# Fitting an antibody to a HicA family toxin

A glutamine in a loop of the target sits among hydrogen-bonding partners from the starting antibody's light chain. The target is a type II toxin-antitoxin system HicA family toxin from Piscirickettsia salmonis. Every structure and outcome here comes from computation, not experiment.

Target sequence: MWFLLLSDKLDYNINIVTELMPISGKSVIRQLEKYGWKHTRTSGSHHIMKKQGLPPISVPVHANRDLGRGILKKIEKATGVTFE

Starting Fv: VH: QVQLVQSGAEVKKPGASVKVSCKASGYTSDALAAHWVRQAPGQGLEWMGTINLVFGTTNYAQKFQGRVSMTRDTSTSTVYMELSSLRYEDTAVYYCARTYLYRTRSNGEGFINEQMYWGQGTLVTVSS VL: QSVLTQPASVSGSPGQSITISCTGTSSDIGKDDFVSWYQQHPGKAPKLMIYEVSKRPSGVSSRFSGSKSGNTASLTISGLQAEDEADYYCFSDTSNDAYVFGGGTKLTVL

Predicted starting complex, target first:
């Protein structure tokens, strides 16, 4: 019984902390580049990242402001990169 | 292994539409993109379009803009390509392909690499 | 219409090395590193051999290598074998976000 509670608590806390950690668009771009995505152009505040065989990804950059959690999660899914 | 199975051959008249399906099976991980490429008899490969499987957005070759529609059904791991207003020159084998990512490590560093799987092709013949 | 130029055919003997060229404009090839190569045997679907100029997917022999210089990408096949006889297509995700195949090259192994 107590093992199940500790496991649930630990997994829950780890997931919440990870999902709640804010990250800027600039940091997302740096991490994408580390994993083989190339910044190819900028359109307004949006930086276009490309990797061959995958659709381009648009990363909004507004100084050092953090990305919204929704767009960050979608970028993680679309790129296979988990951001820190 | 991922297997992509396409719907069977079709014979259509000029002006009709065709919808080709492409179902993935095998791994539980999802592809990030699906592509449609056609090949007319005795000719080379022609890219028709790509669908982003995460965002659902599409990018079509200009030649097919207005005549092609690419959609997905995530619940069945199936993508579709529909080509309308068929002409004789649309006679071709239509291939689906999917891009998958996989990770490797070298000297403690993680790398993201690509793999692509292809369907068997679907012959679409346009004749009167 | 294809904007990437490949030779119509090339040939080589078993054990030799051959190179297939793919030439475009700066926007097609020169500016970015988004060139891939596909092998296609008769009646079969294409197979990705090289992506991002020089990277090999898992399961592709190291006899296949890719490179780029200026506006020309190259596929080199070393230690040529009978099963290498196929059609080869270059492909580019261009800097203008166009996606184009080359016209294809028939490789004959004599």
């Amino acid at each position: 019984m107590w093992f199940l509670l500790l496991s649930d608590k630990l997994d829950y806390n780890i997931n919440i902390v990870t999902e709640l950690m804010p990250i800027s668009g600039k940091s997302v771009i740096r991490q994408l580049e580390k994993y083989g995505w190339k910044h190819t152009r900028t359109s307004g505040s949006h930086h276009i990242m490309k990797k061959q065989g995958l659709p381009p990804i648009s990363v909004p950059v507004h100084a050092n402001r953090d990305l919204g959690r929704g767009i960050l999660k979608k970028i993680e899914k679309a790129t296979g990169v988990t951001f820190e | 292994q991922v297997q992509l199975v396409q719907s069977g051959a079709e014979v259509k008249k000029p002006g009709a539409s065709v919808k080709v399906s492409c179902k993935a099976s095998g791994y539980t991980s999802d592809a990030l993109a699906a592509h449609w490429v056609r090949q007319a008899p005795g000719q080379g490969l022609e890219w028709m379009g790509t669908i982003n499987l995460v965002f659902g957005t599409t990018n079509y070759a200009q030649k097919f803009q207005g005549r092609v529609s690419m959609t997905r059904d995530t619940s069945t791991s199936t993508v579709y390509m529909e080509l309308s207003s068929l002409r004789y020159e649309d006679t071709a084998v239509y291939y689906c392909a999917r891009t998958y990512l996989y990770r490797t490590r070298s000297n403690g560093e993680g790398f993201i690499n690509e793999q692509m799987y292809w369907g068997q092709g679907t012959l679409v013949t346009v004749s009167s | 219409q294809s904007v990437l130029t490949q030779p119509a055919s090339v040939s080589g003997s078993p054990g030799q090395s051959i190179t297939i060229s793919c030439t475009g404009t700066s926007s097609d090839i020169g500016k970015d590193d988004f060139v891939s190569w596909y092998q296609q045997h008769p009646g079969k679907a294409p197979k990705l051999m090289i992506y991002e100029v020089s990277k090999r997917p898992s399961g592709v022999s190291s006899r296949f290598s890719g490179s780029k210089s200026g506006n020309t990408a190259s596929l080199t096949i070393s230690g040529l074998q009978a099963e290498d006889e196929a059609d080869y297509y270059c492909f580019s995700d261009t800097s203008n976000d166009a996606y184009v195949f080359g016209g294809g090259t028939k490789l004959t192994v004599l």

Numbering is sequential along each chain. Binder residues are always marked heavy or light, and all others belong to the target. The glutamine, Gln52, follows Lys50 and Lys51, while Gly53, Leu54 and Pro55 face the heavy chain. Each variant is built on the template, the best design so far.

## The glutamine loop and its flanks

What happens with heavy I112M, light F34W and light K55E? The variant ranks far lower. Heavy Met112 loses the isoleucine's packing on Tyr35, light Trp34 keeps the phenylalanine's contacts, and light Glu55 removes a like charge near Lys51 without forming a salt bridge. The pose shifts, and no single replacement can be blamed.

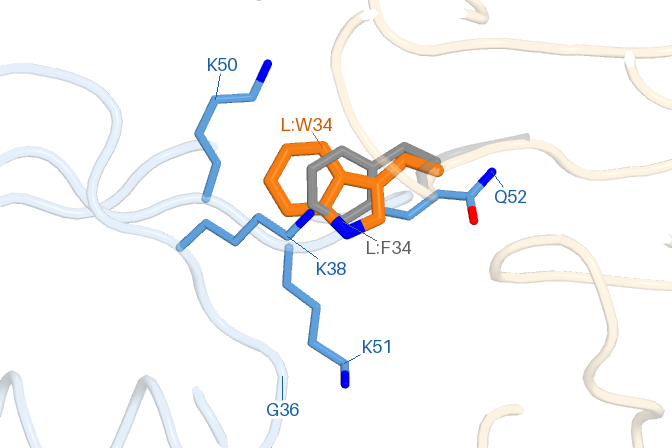
Light F34W near target Lys38 and Gln52, with the old side chain gray, the new one orange and target residues blue. In every panel, a dashed line is a polar contact in that particular model; the description keeps to bonds found in a majority of the models.

How does light F34W fare alongside heavy A33F and light S36Y? The calculation strongly disfavors the set and cannot place the antibody reliably. In the template, heavy Ala33 rests on Pro55 and light Ser36 hydrogen-bonds to Gln52, so larger rings may crowd the loop.

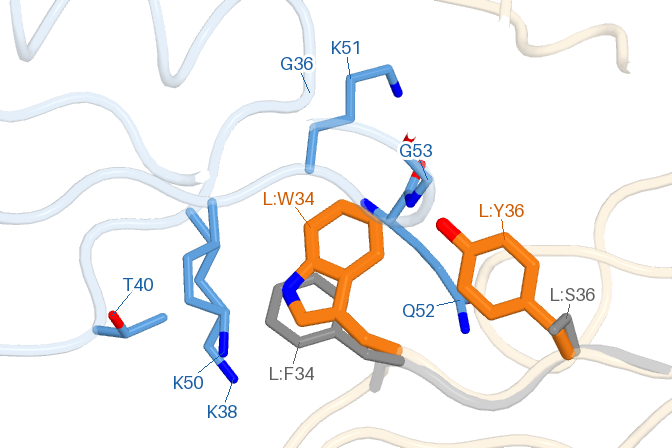
Light F34W and S36Y, laid onto the template's pose near target Lys51 and Gln52.

What about heavy L32K, heavy G110P and light F34L? Predicted affinity increases, and this becomes the template. In CDR-H1, heavy Lys32 keeps the Leu54 contact, adds packing on Lys77 and Ala78, and hydrogen-bonds to the Lys77 backbone. Lysine's hydrocarbon stem and amine tip plausibly suit both roles. Heavy Pro110 grazes Tyr35, while light Leu34 holds Gln52 but releases Lys38, Lys50 and Lys51. The credit cannot be divided.

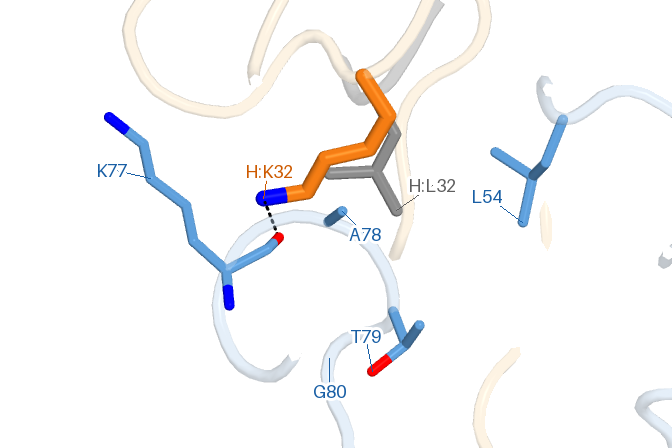
Heavy L32K beside target Leu54, Lys77 and Ala78.

Where do heavy E114R, light D32F and light D97S take the design? It ranks far lower, with no dependable binding geometry. The light replacements remove acids that paired with Lys38, Arg41 and Lys50, and heavy Arg114 adds positive charge. Together they probably mismatch this basic surface.

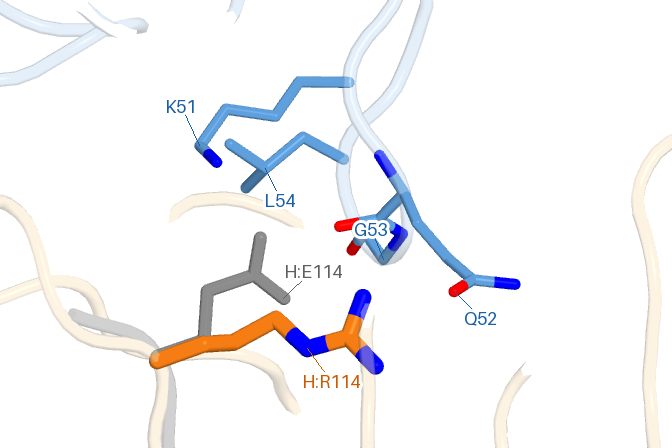
Heavy E114R, laid onto the template's pose near target Lys51 and Gln52.

What does light L34Y do alone in CDR-L1? The modelled interaction gets weaker. Tyrosine retains the Gln52 contacts, packs against Lys38 and Lys51, and hydrogen-bonds to the Gly36 and Lys50 backbones. However, light Glu52 loses packing and a hydrogen bond with Gln52, which may outweigh those additions.

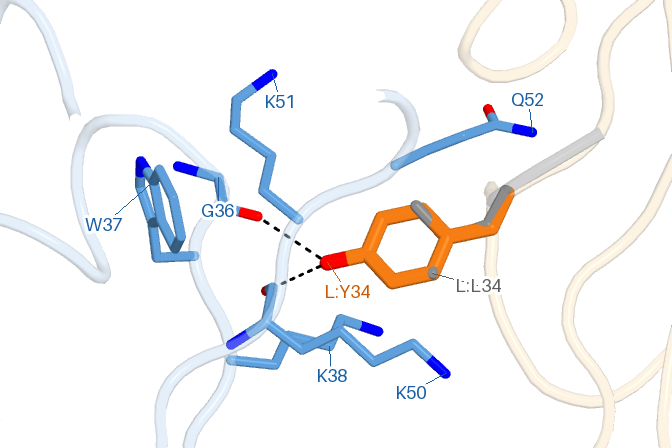
Light L34Y among target Gly36, Lys38, Lys50 and Gln52.

How do heavy H35Y, light V35L and light S92H compare with the template? They rank about level and are not kept. Heavy Tyr35 turns a faint Gly53 contact into a hydrogen bond, light Leu35 preserves the backbone bond to Gln52, and light His92 makes no lasting contact. Losing the salt bridge from light Asp32 to Lys38 may offset any gain.

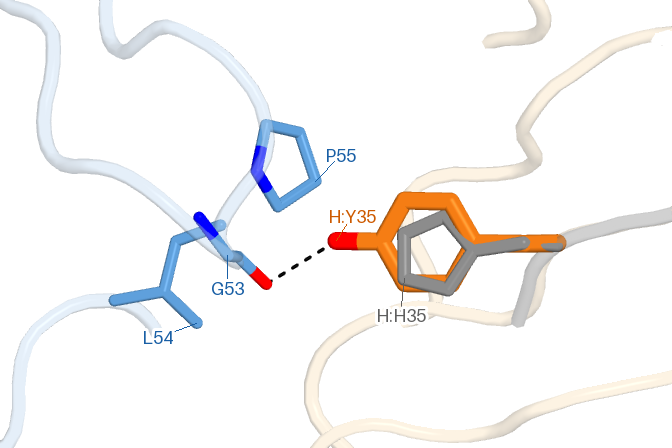
Heavy H35Y beside target Gly53, Leu54 and Pro55.

What follows from light L34D? Predicted affinity decreases sharply. Aspartate still touches Gln52, but both it and light Glu52 lose the bonds their backbones made to that residue. No salt bridge forms to compensate, so the charge may be shielded from water without a partner.

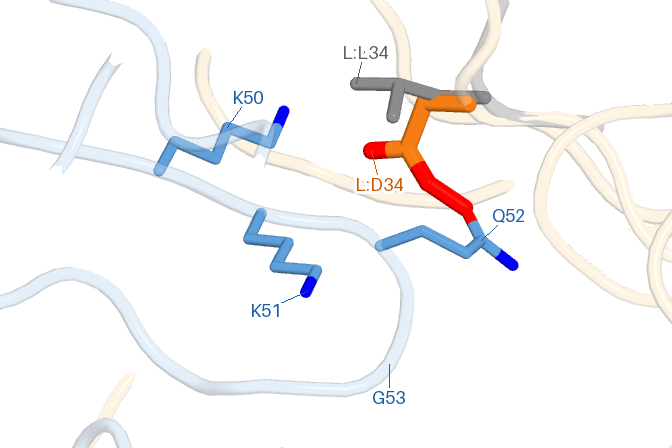
Light L34D near target Lys50, Lys51 and Gln52.

And heavy E114Y with light L34F and light Y99Q? The ranking hardly moves, so the template stays. Heavy Tyr114 packs against Lys51 and Gln52, which glutamate only brushed, and bonds to the Gln52 backbone. Light Phe34 covers more surface, and light Gln99 loses touch with the target. The pose shifts and heavy-chain contacts with Ile57, Lys74 and Val81 disappear, perhaps cancelling the gains.

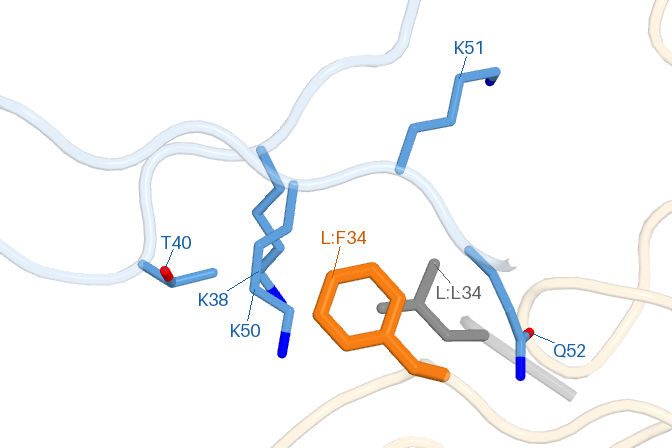
Light L34F among target Lys38, Thr40, Lys50 and Gln52.

## CDR-H3 and the light-chain rim

What is the effect of heavy T99V in CDR-H3? It ranks higher and is carried forward. Swapping a hydroxyl for a methyl gives up the hydrogen bond and packing with Gly53 but keeps Leu54. The pose shifts, bringing heavy Leu101 against Lys51 and light Asp33 into a salt bridge with Lys38. A nonpolar neighbor may suit Leu54 better, though the repositioning could matter as much.

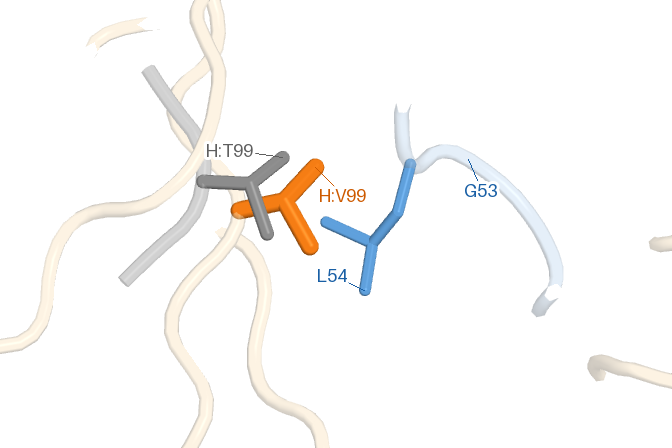
Heavy T99V beside target Gly53 and Leu54.

What if heavy V99T is paired with light Y99H? The calculation disfavors the pair. Threonine recovers its Gly53 contacts, while light His99 loses the tyrosine's packing on Gly53 and its bond to the Leu54 backbone. This agrees with the previous variant, although the histidine may also contribute.

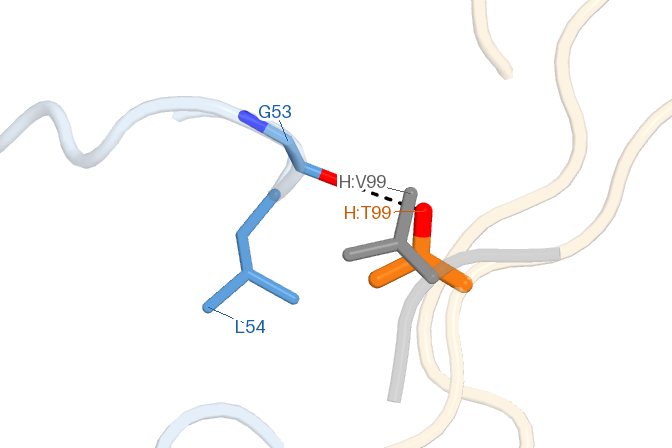
Heavy V99T beside target Gly53 and Leu54.

How do heavy I112V and heavy E114R fare? The modelled interaction gets much weaker. Heavy Val112 still meets Tyr35, and heavy Arg114 gains packing and a hydrogen bond with Gln52. Yet light Glu52 loses its salt bridge to Lys51, suggesting that arginine upsets the local charge balance. The valine's share is unknown.

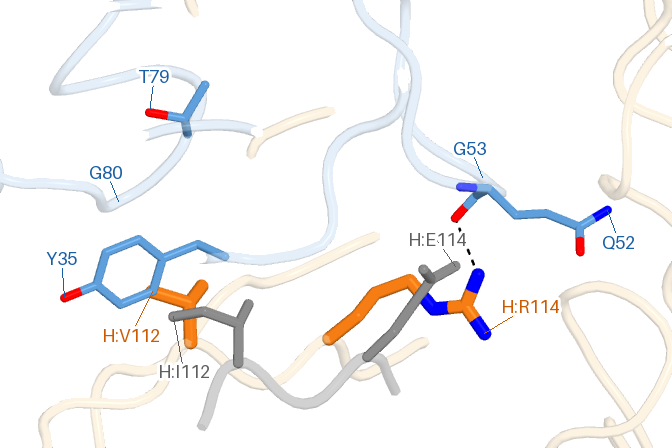
Heavy I112V and E114R with target Tyr35, Gln52 and Gly53.

What comes of light D32T in CDR-L1? It ranks lower. Aspartate lay against Thr40, whereas threonine finds no stable partner. Light Leu34 and light Glu52 each lose a hydrogen bond with Gln52, so a change at the rim appears to loosen the center.

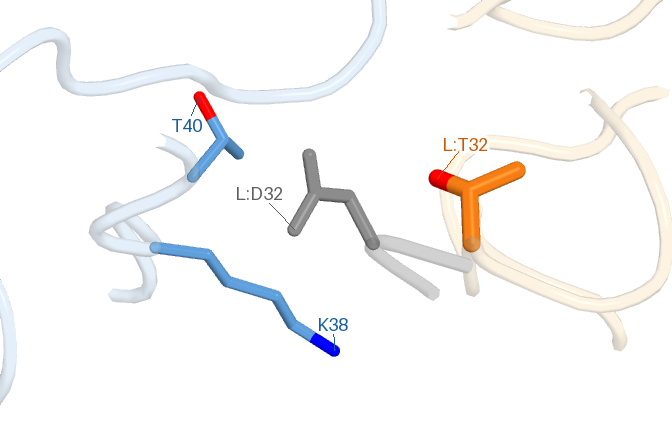
Light D32T near target Lys38 and Thr40.

What do heavy I112L and heavy E114Y do together? The calculation favors them, and both enter the template. Heavy Leu112 maintains the Tyr35 contact. Heavy Tyr114 replaces glancing contacts with packing on Lys51 and Gln52 and a bond to the Gln52 backbone, while heavy Leu101 trades Thr79 for Trp37. A ring with a hydroxyl seems well suited here, but tyrosine also appeared in a neutral variant and is never tested alone.

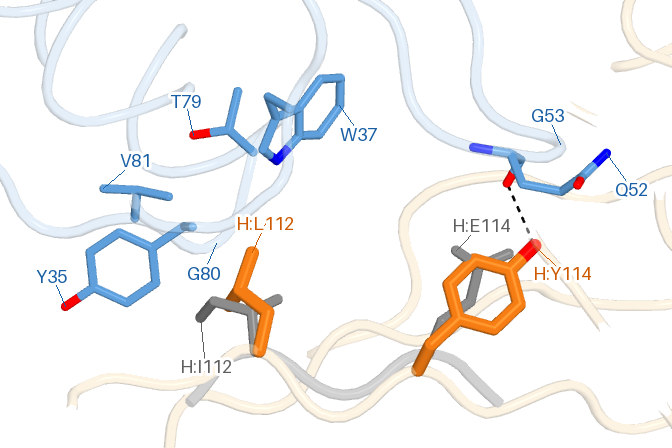
Heavy I112L and E114Y with target Tyr35, Trp37 and Gln52.

## Around target Lys50, Lys51 and Gln52

How does the design respond to light S36A and light E52F? Predicted affinity decreases steeply. Light Ala36 touches Gln52 as serine did. In CDR-L2, light Phe52 lies against Gly36 and Lys51 but forfeits the glutamate's salt bridge to Lys51 and its side-chain bond to the Gln52 backbone. Those polar losses are a likely cause, though neither replacement is isolated.

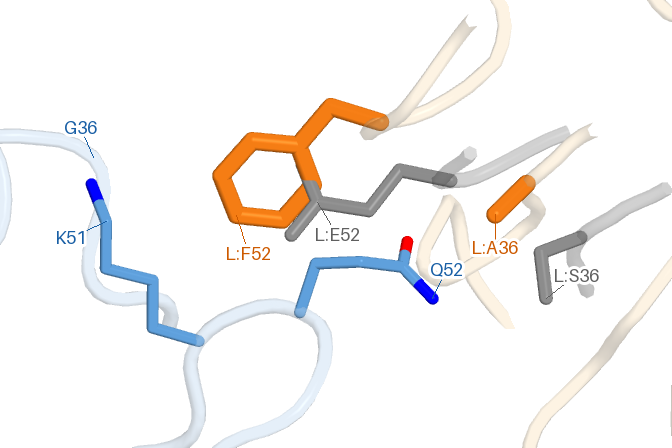
Light E52F and S36A near target Gly36, Lys51 and Gln52.

What does heavy L101G change in CDR-H3? The variant ranks lower. Leucine spanned Trp37, Lys51 and Leu54, while glycine only skims Leu54. Heavy Pro110 and heavy Leu112 also leave Tyr35, suggesting that the leucine both fills space and steadies its loop.

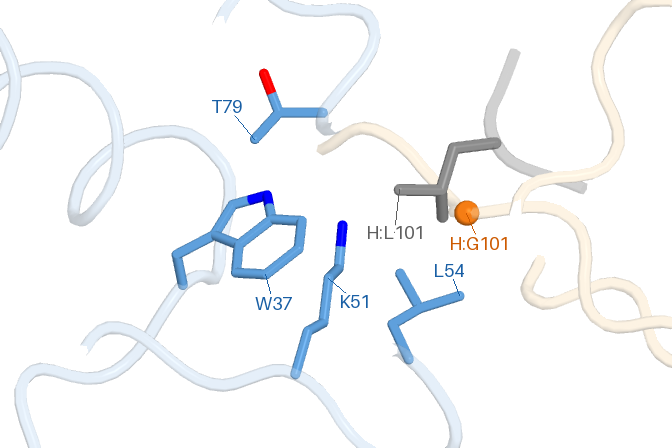
Heavy L101G among target Trp37, Lys51 and Leu54.

Where does light S36K land? It is strongly disfavored by the calculation. Lysine still contacts Gln52, but light Val35 loses its backbone bond to that residue, and packing on Gly53 by light Tyr99 and on Pro55 by heavy Ala33 vanishes. A long, positive side chain probably fits poorly beside this basic loop.

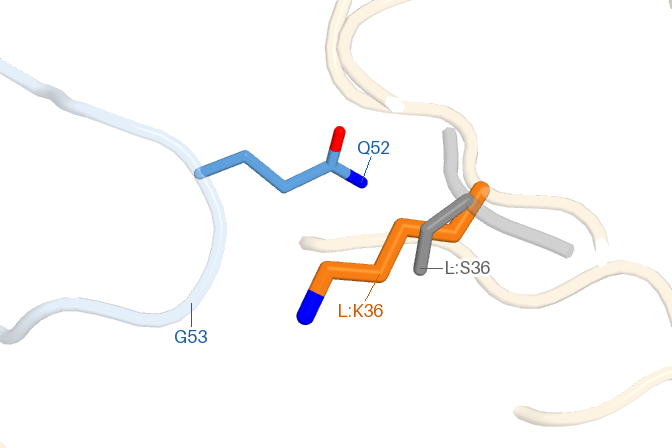
Light S36K beside target Gln52 and Gly53.

What results from heavy F111H, heavy Q115S and light D32Y? Predicted affinity is essentially unchanged, and the template stands. Both heavy positions have little or no target contact before or after. Light Tyr32 keeps Thr40 and exchanges Lys38 for Lys50, so an acid may not be essential there.

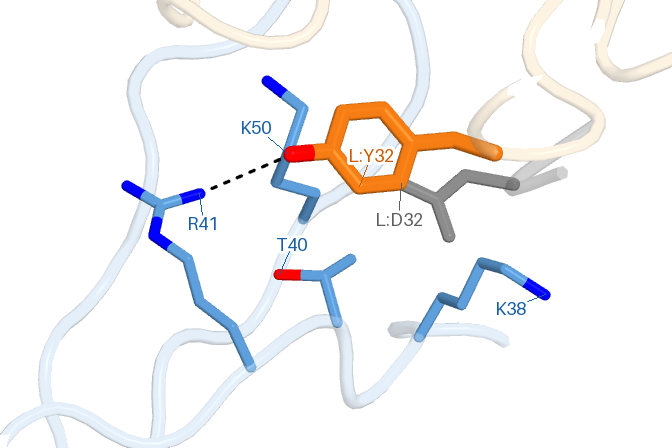
Light D32Y near target Lys38, Thr40 and Lys50.

## The whole interface

The best design carries heavy L32K, T99V, G110P, I112L and E114Y, plus light F34L. It ranks far above the start, and its interface is predicted with confidence.

Final Fv: VH: QVQLVQSGAEVKKPGASVKVSCKASGYTSDAKAAHWVRQAPGQGLEWMGTINLVFGTTNYAQKFQGRVSMTRDTSTSTVYMELSSLRYEDTAVYYCARVYLYRTRSNGEPFLNYQMYWGQGTLVTVSS VL: QSVLTQPASVSGSPGQSITISCTGTSSDIGKDDLVSWYQQHPGKAPKLMIYEVSKRPSGVSSRFSGSKSGNTASLTISGLQAEDEADYYCFSDTSNDAYVFGGGTKLTVL

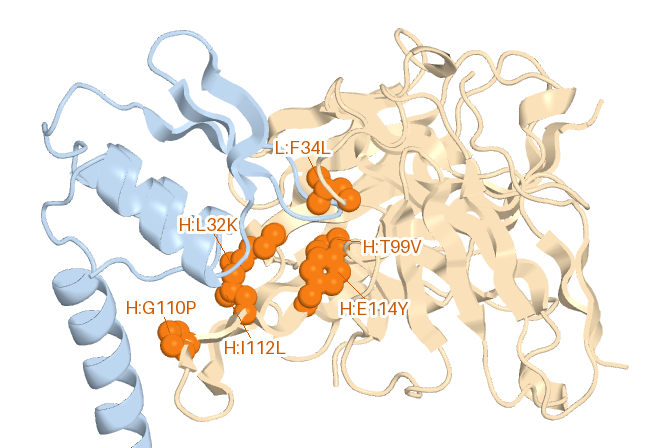
The final complex, with the target pale blue, the binder pale orange and side chains that differ from the start as orange spheres.

The predictions favor a binder that surrounds Gln52 with hydrogen bonds, including those from the backbones of light 34, 35 and 52. Leucine suits light 34 better than tyrosine or aspartate, with phenylalanine tolerated in combination, and serine remains preferred at light 36. Acids at light 52 and 97 match Lys51, Arg41 and Lys50.

On the heavy chain, they favor nonpolar Val99 and Leu101 against target Leu54, each supported by a single replacement. Heavy Lys32 at Lys77, heavy Pro110 and heavy Leu112 at Tyr35, and heavy Tyr114 at Lys51 and Gln52 are supported only in combinations.

The calculation argues against aspartate at light 34, lysine at light 36, threonine at light 32 and glycine at heavy 101. Less directly, it disfavors tryptophan at light 34, arginine at heavy 114 and removing the acids at light 52 or 97. Extra contacts are no guarantee of higher predicted affinity, particularly when existing bonds to Lys51 and Gln52 are lost.